Target, barrier-to-autointegration factor from Bdelloidea (the sequence may be one domain of it): MSSTTSQKFRDFTSEPLKDKQLNEVPGLGPKLASNLEQSGITKAYELLGIYLTLLKNKEYFELWIRDNAGANRHQAKQCADSIDAFCSQFL

Starting binder, a 90-residue minibinder: SLYVIFIARGLKALLRVLRKAKKKGKKKKKKAKLYLKALEELQKYLNENVDEFEESENEEEYEKFEYAKSLLAELIEAAKEILDDDDDDS

Folding the sequences together gives this model.
Amino acid sequence: MSSTTSQKFRDFTSEPLKDKQLNEVPGLGPKLASNLEQSGITKAYELLGIYLTLLKNKEYFELWIRDNAGANRHQAKQCADSIDAFCSQFL
Amino acid sequence: SLYVIFIARGLKALLRVLRKAKKKGKKKKKKAKLYLKALEELQKYLNENVDEFEESENEEEYEKFEYAKSLLAELIEAAKEILDDDDDDS
Repeated sequence: MSSTTSQKFRDFTSEPLKDKQLNEVPGLGPKLASNLEQSGITKAYELLGIYLTLLKNKEYFELWIRDNAGANRHQAKQCADSIDAFCSQFL
Repeated sequence: SLYVIFIARGLKALLRVLRKAKKKGKKKKKKAKLYLKALEELQKYLNENVDEFEESENEEEYEKFEYAKSLLAELIEAAKEILDDDDDDS
């Protein structure tokens, strides 16, 4: 099924962010989470913060994730979609 | 108020990312240009909306806003330093 209807996506977008780890973000498995951790990012709320500093420019955020996590286009879209959906629900 | 808190968290994280990337040399120059463009747009946004925060009765929210502006200025300077380094002679 599509990434926007996955259990991971529903879990991420349906509850407060709290201290969730990077690998709880749709599109970010252990390898991509490790890449971001090596660059200095450890929490999902930091990705949310970055999205907001980009003024919710989803395309710019996708490029950022591809460049900084080594994500492919699909993984970056999953991540951006989940962060954007969280913002729409809670912000 | 939550918006400003998350922005501050994001700015702190970007600063760490940028400073670690600076140790890796020239690969980060393209990233610094992208960061700087986005950060200057954010700075414009915050400056255009300063009245919303400076006139707030909530001193905690104003303090968080000032903190976010301080982090943003630091991050802009870090990005400019990368662009103005020895590699600036590009």

Every structure and outcome below is computed, not measured: each effect comes from comparing how well a structure prediction model rates the interface with and without the change.

Does A13→L + K31→L improve binding to the target, or is it a liability?

Prediction: it's a liability, and a large one. The starting design is the first incumbent, the best design so far on which each step builds, and it stays. In it, A13 on the binder's helix 1 rests against the target's E46, while K31 on helix 2 forms a salt bridge with the target's D67. With both replacements, the model no longer places the binder reliably. Leucine is bulkier than alanine and cannot keep lysine's charge, so either change could be responsible; this step cannot separate them.

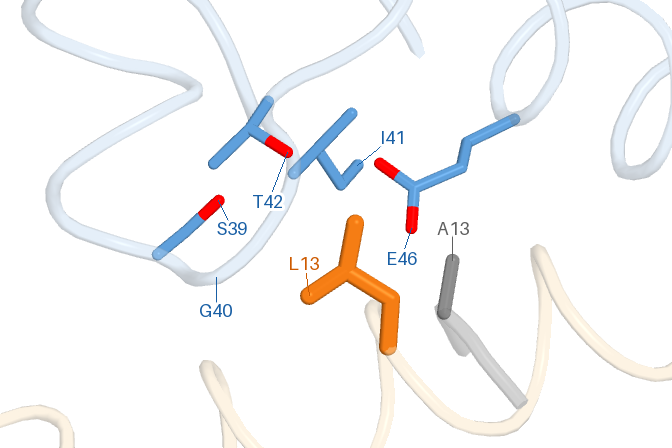
A13→L on the binder, laid onto the earlier design's pose, with the old side chain gray, the new one orange, and the target's S39, G40, I41, T42 and E46 blue. The close-ups each come from a single predicted structure, whose polar contacts are dashed; some don't hold up in repeat predictions, and the text doesn't count them.

Before I put A13→N on the order sheet, tell me: does it hurt binding to the target?

Prediction: yes, binding suffers badly. The incumbent is unchanged. A13 is the small helix 1 residue beside the target's E46, and asparagine alone is enough to cost the model its confidence in the complex. Asparagine is larger and more polar than alanine; the likely inference is that this spot favors a small side chain, which would also fit the poor result of the step containing leucine here.

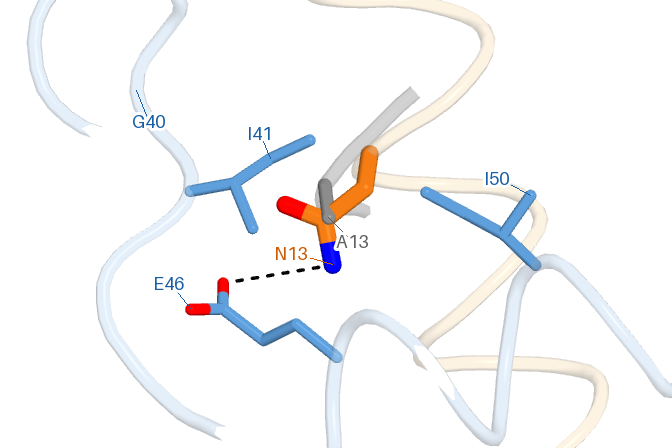
A13→N on the binder, near the target's G40, I41, E46 and I50.

Does I7→Q + R9→Y + K20→L render the binder less effective at binding the target?

Prediction: yes, far less effective, so the incumbent holds. All three residues lie on helix 1. I7 covers the target's L52, R9 lies against the target's Y45, and K20 touches the target's S39 and G40. None of these contacts can be trusted in the new model. Glutamine puts a polar group where an oily one met leucine, a plausible part of the loss, though the three effects are not isolated.

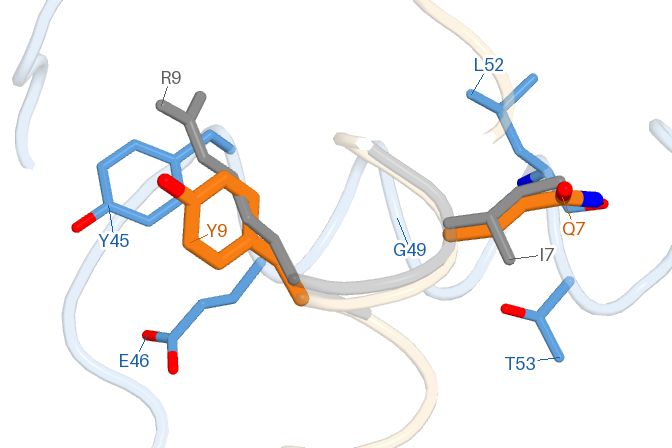
I7→Q and R9→Y on the binder, near the target's Y45, E46, G49, L52 and T53.

Does L2→V + A38→I + E41→F improve binding, or is it a liability?

Prediction: neither; it's neutral, and the incumbent is kept. V2, on helix 1, touches the target's L91 as lightly as L2 did. On helix 2, I38 adds the target's L54 and L55 to the Y60 contact A38 already had, and F41 settles on L55, which E41 only grazed. Y35 also gains L54. Against that, F6 loses L91 and the binder's Y45 loses L55. The added oily contact may simply be offset by these losses.

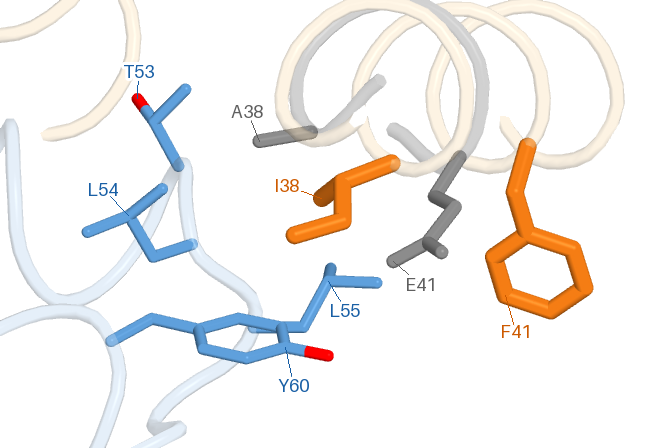
A38→I and E41→F on the binder, near the target's T53, L54, L55 and Y60.

Before I put Y3→V + F6→E + R9→L on the order sheet, tell me: does it hurt binding to the target?

Prediction: yes, binding suffers severely, and the incumbent remains. On helix 1, Y3 covers the target's L52, F6 sits among the target's Y45, L48, L52 and L91, and R9 meets Y45. After the replacements the binder has no dependable placement. Glutamate brings a charge into the mostly oily surroundings of F6, which probably contributes, but the step does not isolate it.

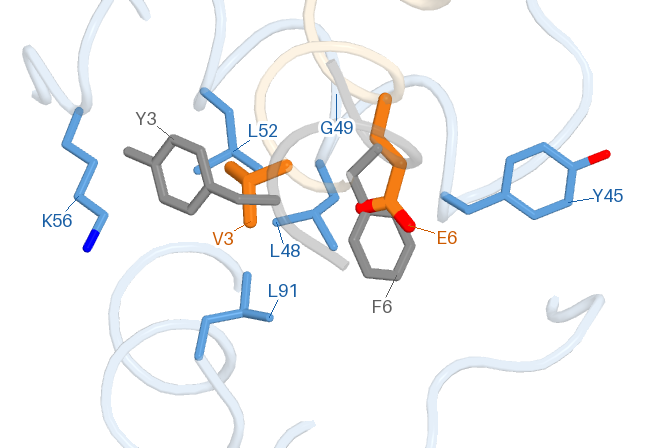
Y3→V and F6→E on the binder, laid onto the earlier design's pose, near the target's Y45, L48, G49, L52, K56 and L91.

Does G10→A + L11→R + R16→H render the binder less effective at binding the target?

Prediction: yes, much less effective; the incumbent stands. G10 on helix 1 runs close by the target's E46, G49, I50 and T53, and L11 lightly touches T53. R16 makes a salt bridge with the target's E46 and a side-chain H-bond to the backbone of G40. The new model is too uncertain to show what replaces them. Histidine is shorter than arginine and less reliably charged, one possible reason among three changes.

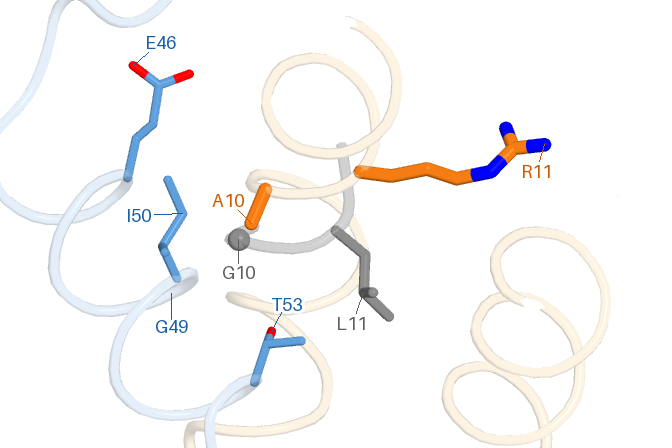
G10→A and L11→R on the binder, near the target's E46, G49, I50 and T53.

Does R16→N improve binding, or is it a liability?

Prediction: it's a liability, a plain one, and the incumbent is retained. This is a single replacement on helix 1. R16's salt bridge with the target's E46 and its H-bond to the backbone of G40 both vanish, leaving N16 with a slight touch on S39. F6 also loses the target's L91, and A13 loses E46. Asparagine carries no charge to pair with E46, which likely accounts for much of the drop.

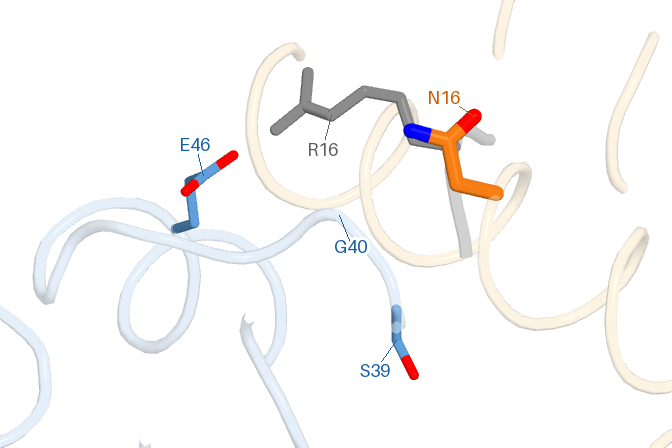
R16→N on the binder, near the target's S39, G40 and E46.

Before I put G10→L + V17→Y + L34→V on the order sheet, tell me: does it hurt binding to the target?

Prediction: yes, binding suffers heavily, leaving the incumbent in place. G10 passes close to the target's E46, G49, I50 and T53; V17, also on helix 1, covers S39 and I41; L34 on helix 2 covers Y60. The model loses its hold on the whole arrangement. Leucine is far larger than glycine, so crowding at position 10 is a reasonable suspicion, not a demonstrated cause.

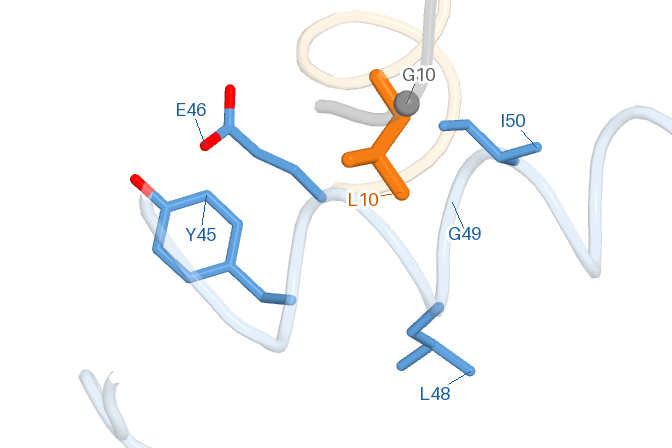
G10→L on the binder, near the target's Y45, E46, L48, G49 and I50.

Does Y3→A + R9→A + R16→L render the binder less effective at binding the target?

Prediction: yes, less effective, by a plain margin; the incumbent survives. On helix 1, A3 only brushes the target's L52, which Y3 covered. A9 still rests on the target's Y45. L16 loses both the salt bridge with E46 and the H-bond to G40's backbone, keeping faint touches on S39 and G40, while V17 lets go of S39. Losing the charge at position 16 probably matters, though Y3's lost bulk may too.

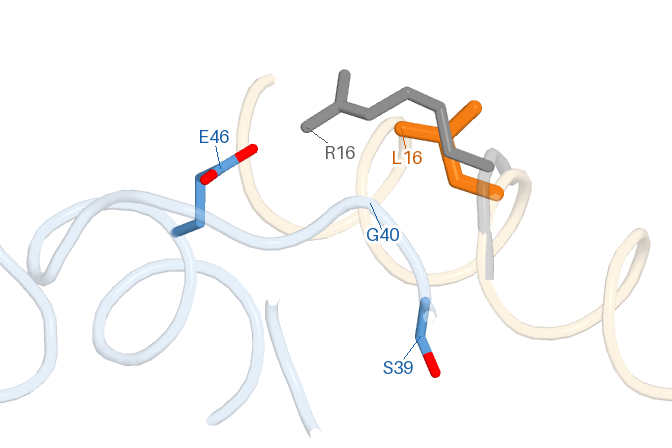
R16→L on the binder, near the target's S39, G40 and E46.

Does I7→N + K20→H improve binding, or is it a liability?

Prediction: it's a liability, and a large one, so the incumbent goes on. I7 covers the target's L52 and K20 lies on S39 and G40, both from helix 1. Neither contact survives in a pose worth trusting. Asparagine is polar where the target offers leucine, a mismatch that may explain part of the fall; histidine's share is unknown.

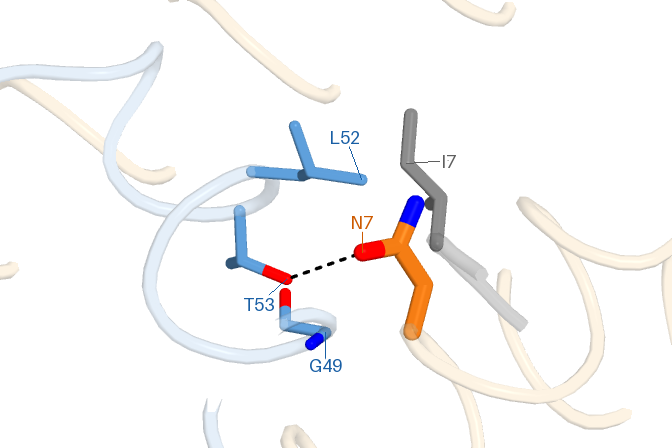
I7→N on the binder, near the target's G49, L52 and T53.

Before I put L11→I on the order sheet, tell me: does it hurt binding to the target?

Prediction: no, it actually helps, plainly, and this design becomes the new incumbent. The replacement is on helix 1, where isoleucine touches the target's T53 as lightly as leucine did. Elsewhere, Y35 gains a side-chain H-bond to the backbone of W64, while the binder's Y45 loses L55. Position 11's own contact does not explain the gain.

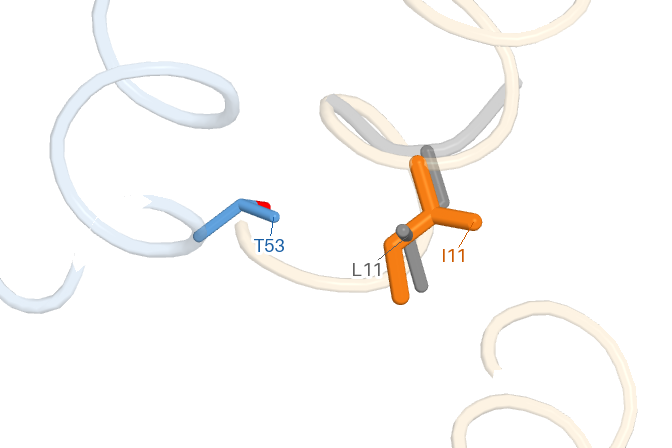
L11→I on the binder, near the target's T53.

Does K20→R + L34→I render the binder less effective at binding the target?

Prediction: no; equally effective, and the incumbent is not replaced. On helix 1, K20's side chain H-bonds to the backbone of the target's Q38, and R20 does the same, keeping G40 but losing S39. On helix 2, I34 still covers Y60. Both replacements preserve character, basic for basic and oily for oily, which likely explains the even result.

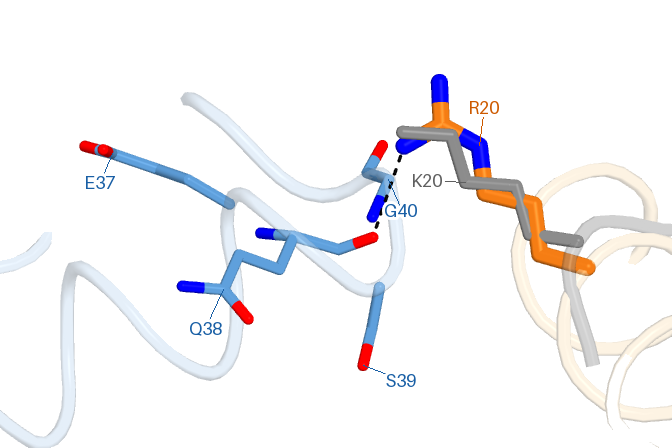
K20→R on the binder, near the target's E37, Q38, S39 and G40.

Does G10→N + L14→W improve binding, or is it a liability?

Prediction: it's a liability, a severe one; the incumbent stays. G10 skims the target's E46, G49, I50 and T53, and L14, one turn along helix 1, covers I50, T53 and W64. With the replacements, no trustworthy complex emerges. Both new side chains are larger than the old, so crowding is a fair inference, but the step cannot say at which position.

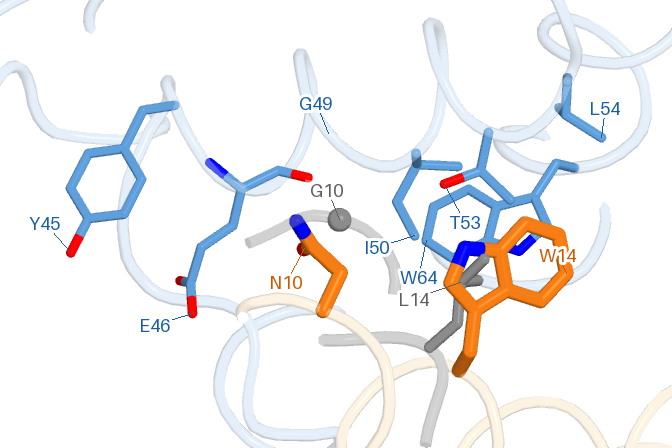
G10→N and L14→W on the binder, near the target's Y45, E46, G49, I50, T53, L54 and W64.

Before I put K31→L + Y35→L on the order sheet, tell me: does it hurt binding to the target?

Prediction: no, it helps by a plain margin, and the pair is carried forward as the new incumbent. On helix 2, K31 gives up its salt bridge with the target's D67, and L31 rests on W64 instead. Y35 gives up W64, including the H-bond to its backbone, and L35 just reaches L54. L14 loses T53. L31 against W64 is a sound oily match, but the contacts as a whole do not explain the gain.

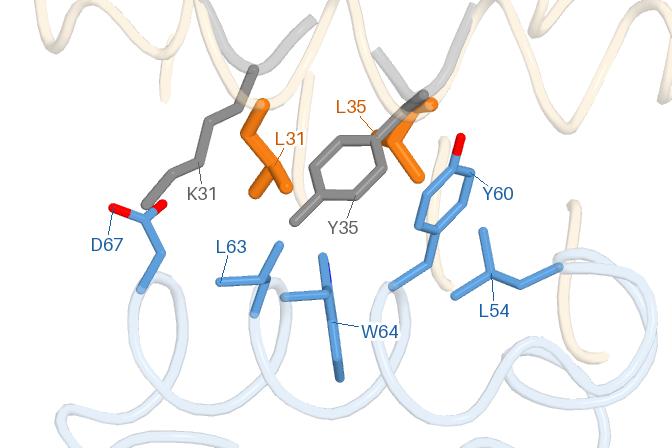
K31→L and Y35→L on the binder, near the target's L54, Y60, L63, W64 and D67.

Does F6→Y + I7→L + L39→F render the binder less effective at binding the target?

Prediction: no, more effective, plainly so, and this becomes the incumbent. On helix 1, Y6 keeps the target's Y45 and L48 and trades L52 for L91; L7 keeps L52 and adds T53. On helix 2, F39 now covers T53, which L39 only skimmed. I11 and L14 also close on T53, and K28 on D67. Fuller contact around T53 probably helps, though no single replacement can claim the credit.

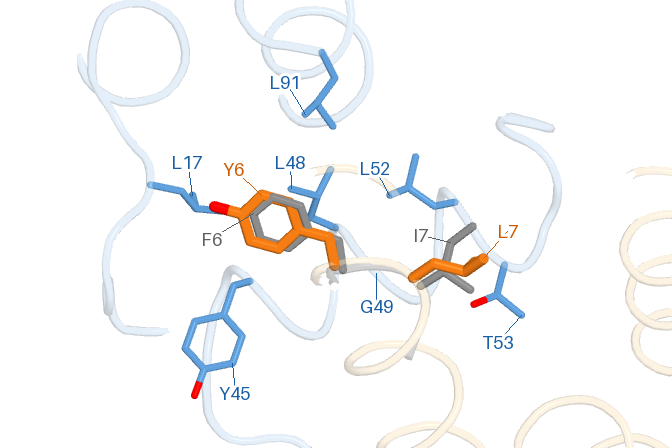
F6→Y and I7→L on the binder, near the target's L17, Y45, L48, G49, L52, T53 and L91.

Does L34→N improve binding, or is it a liability?

Prediction: it's a liability, a plain one, so the incumbent is kept. L34 on helix 2 covers the target's Y60 and L63; N34 keeps only a trace of Y60. V17 also loses S39, and K28 and L31 lose their packing against D67. A polar side chain is a poor partner for this oily patch, the likeliest reason for the drop.

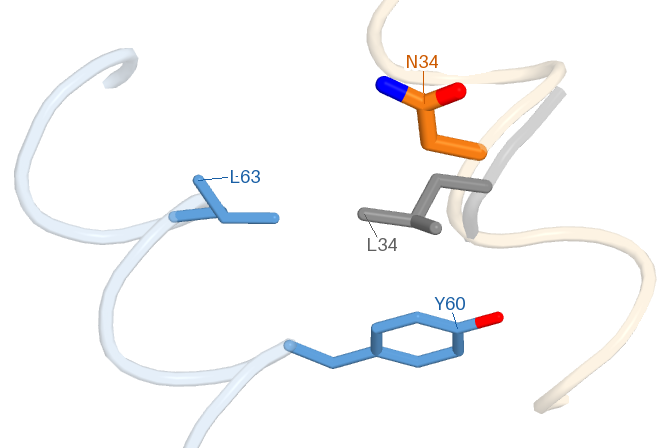
L34→N on the binder, near the target's Y60 and L63.

Before I put L7→N + K20→H + K28→Y on the order sheet, tell me: does it hurt binding to the target?

Prediction: yes, binding suffers greatly, and the incumbent remains. L7 covers the target's L52 and T53, K20 H-bonds to the backbone of Q38, and K28, in the loop after helix 1, makes a salt bridge with D67. The model cannot settle on a pose that keeps them. Tyrosine lacks the positive charge that pairs with D67, and asparagine is polar against L52; either could contribute.

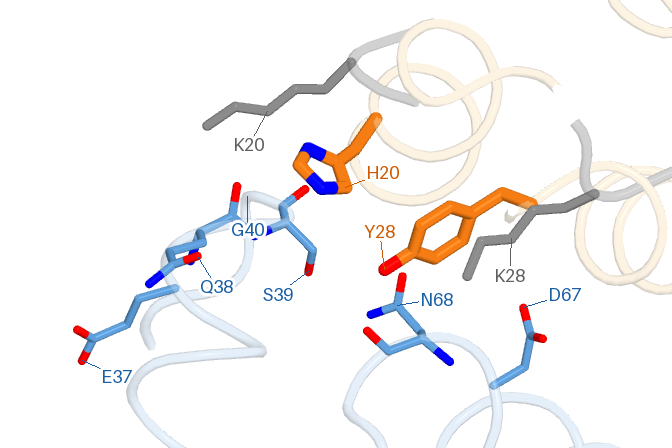
K20→H and K28→Y on the binder, laid onto the earlier design's pose, near the target's E37, Q38, S39, G40, D67 and N68.

Does K20→R + A21→K + L42→R render the binder less effective at binding the target?

Prediction: no; equally effective, so the incumbent is unchanged. On helix 1, R20 keeps the H-bond to Q38's backbone and adds S39 and G40, while K21 gains a salt bridge with the target's D67 and an H-bond to N68. On helix 2, R42 H-bonds to L52's backbone and keeps L55 but loses T53. R16 gains G40 and F39 gains L54, while L34 loses L63. The contacts do not explain why so many additions bring no predicted gain.

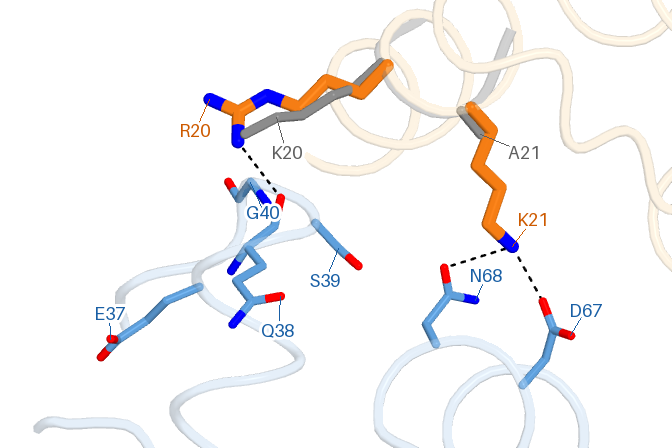
K20→R and A21→K on the binder, near the target's E37, Q38, S39, G40, D67 and N68.

Does R16→D + Y45→F + L75→I improve binding, or is it a liability?

Prediction: it's a liability, a plain one, and the incumbent stands. D16 on helix 1 keeps nothing of R16's salt bridge with the target's E46 or its H-bond to G40's backbone. F45 on helix 2 still covers L55, while I75 on helix 3 loses a light touch on T53. L2 also drops L91, and A38 drops L54. Aspartate faces E46 with a like charge, the likeliest culprit, though not an isolated one.

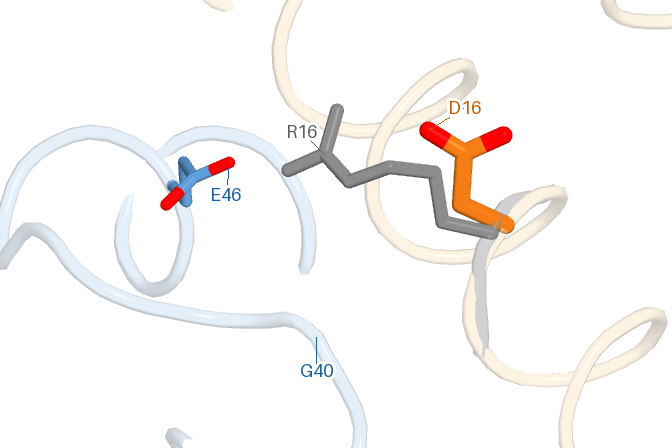
R16→D on the binder, near the target's G40 and E46.

The best design overall is therefore the one carrying L11→I, K31→L, Y35→L, F6→Y, I7→L and L39→F, predicted to be far better than the start: SLYVIYLARGIKALLRVLRKAKKKGKKKKKLAKLLLKAFEELQKYLNENVDEFEESENEEEYEKFEYAKSLLAELIEAAKEILDDDDDDS

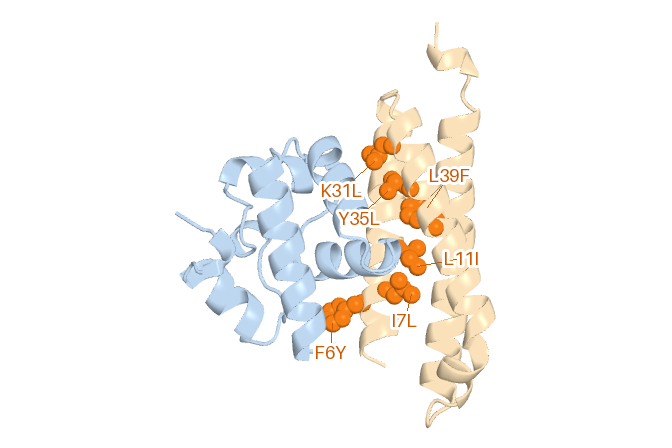
The whole final complex, with the target pale blue, the binder pale orange, and the side chains that differ from the start shown as orange spheres.

What does this target want from a binder? The predictions favor a helix 1 with an oily face: leucine or isoleucine at position 7 over the target's L52, an aromatic residue at position 6 near Y45 and L48, and isoleucine at 11 near T53. Polar residues at 7 and glutamate at 6 appear only in steps that fail, though always in company. Position 16 wants arginine, for E46 and the backbone of G40; asparagine alone weakens it, and steps with histidine, leucine or aspartate also fall. Position 20 accepts lysine or arginine.

Keep position 13 small, since asparagine alone is costly there. Glycine at 10 is the cautious choice, because every step that replaces it fails, though never by itself. On helix 2, position 34 wants an oily side chain against Y60 and L63; isoleucine is tolerated in a neutral pair, and asparagine alone is harmful. Leucines at 31 and 35, and phenylalanine at 39, belong to improving steps, but their separate shares are unknown. Above all, the predictions advise against bulk beside E46 at position 13, loss of the positive charge at 16, and polar groups facing the target's oily patches.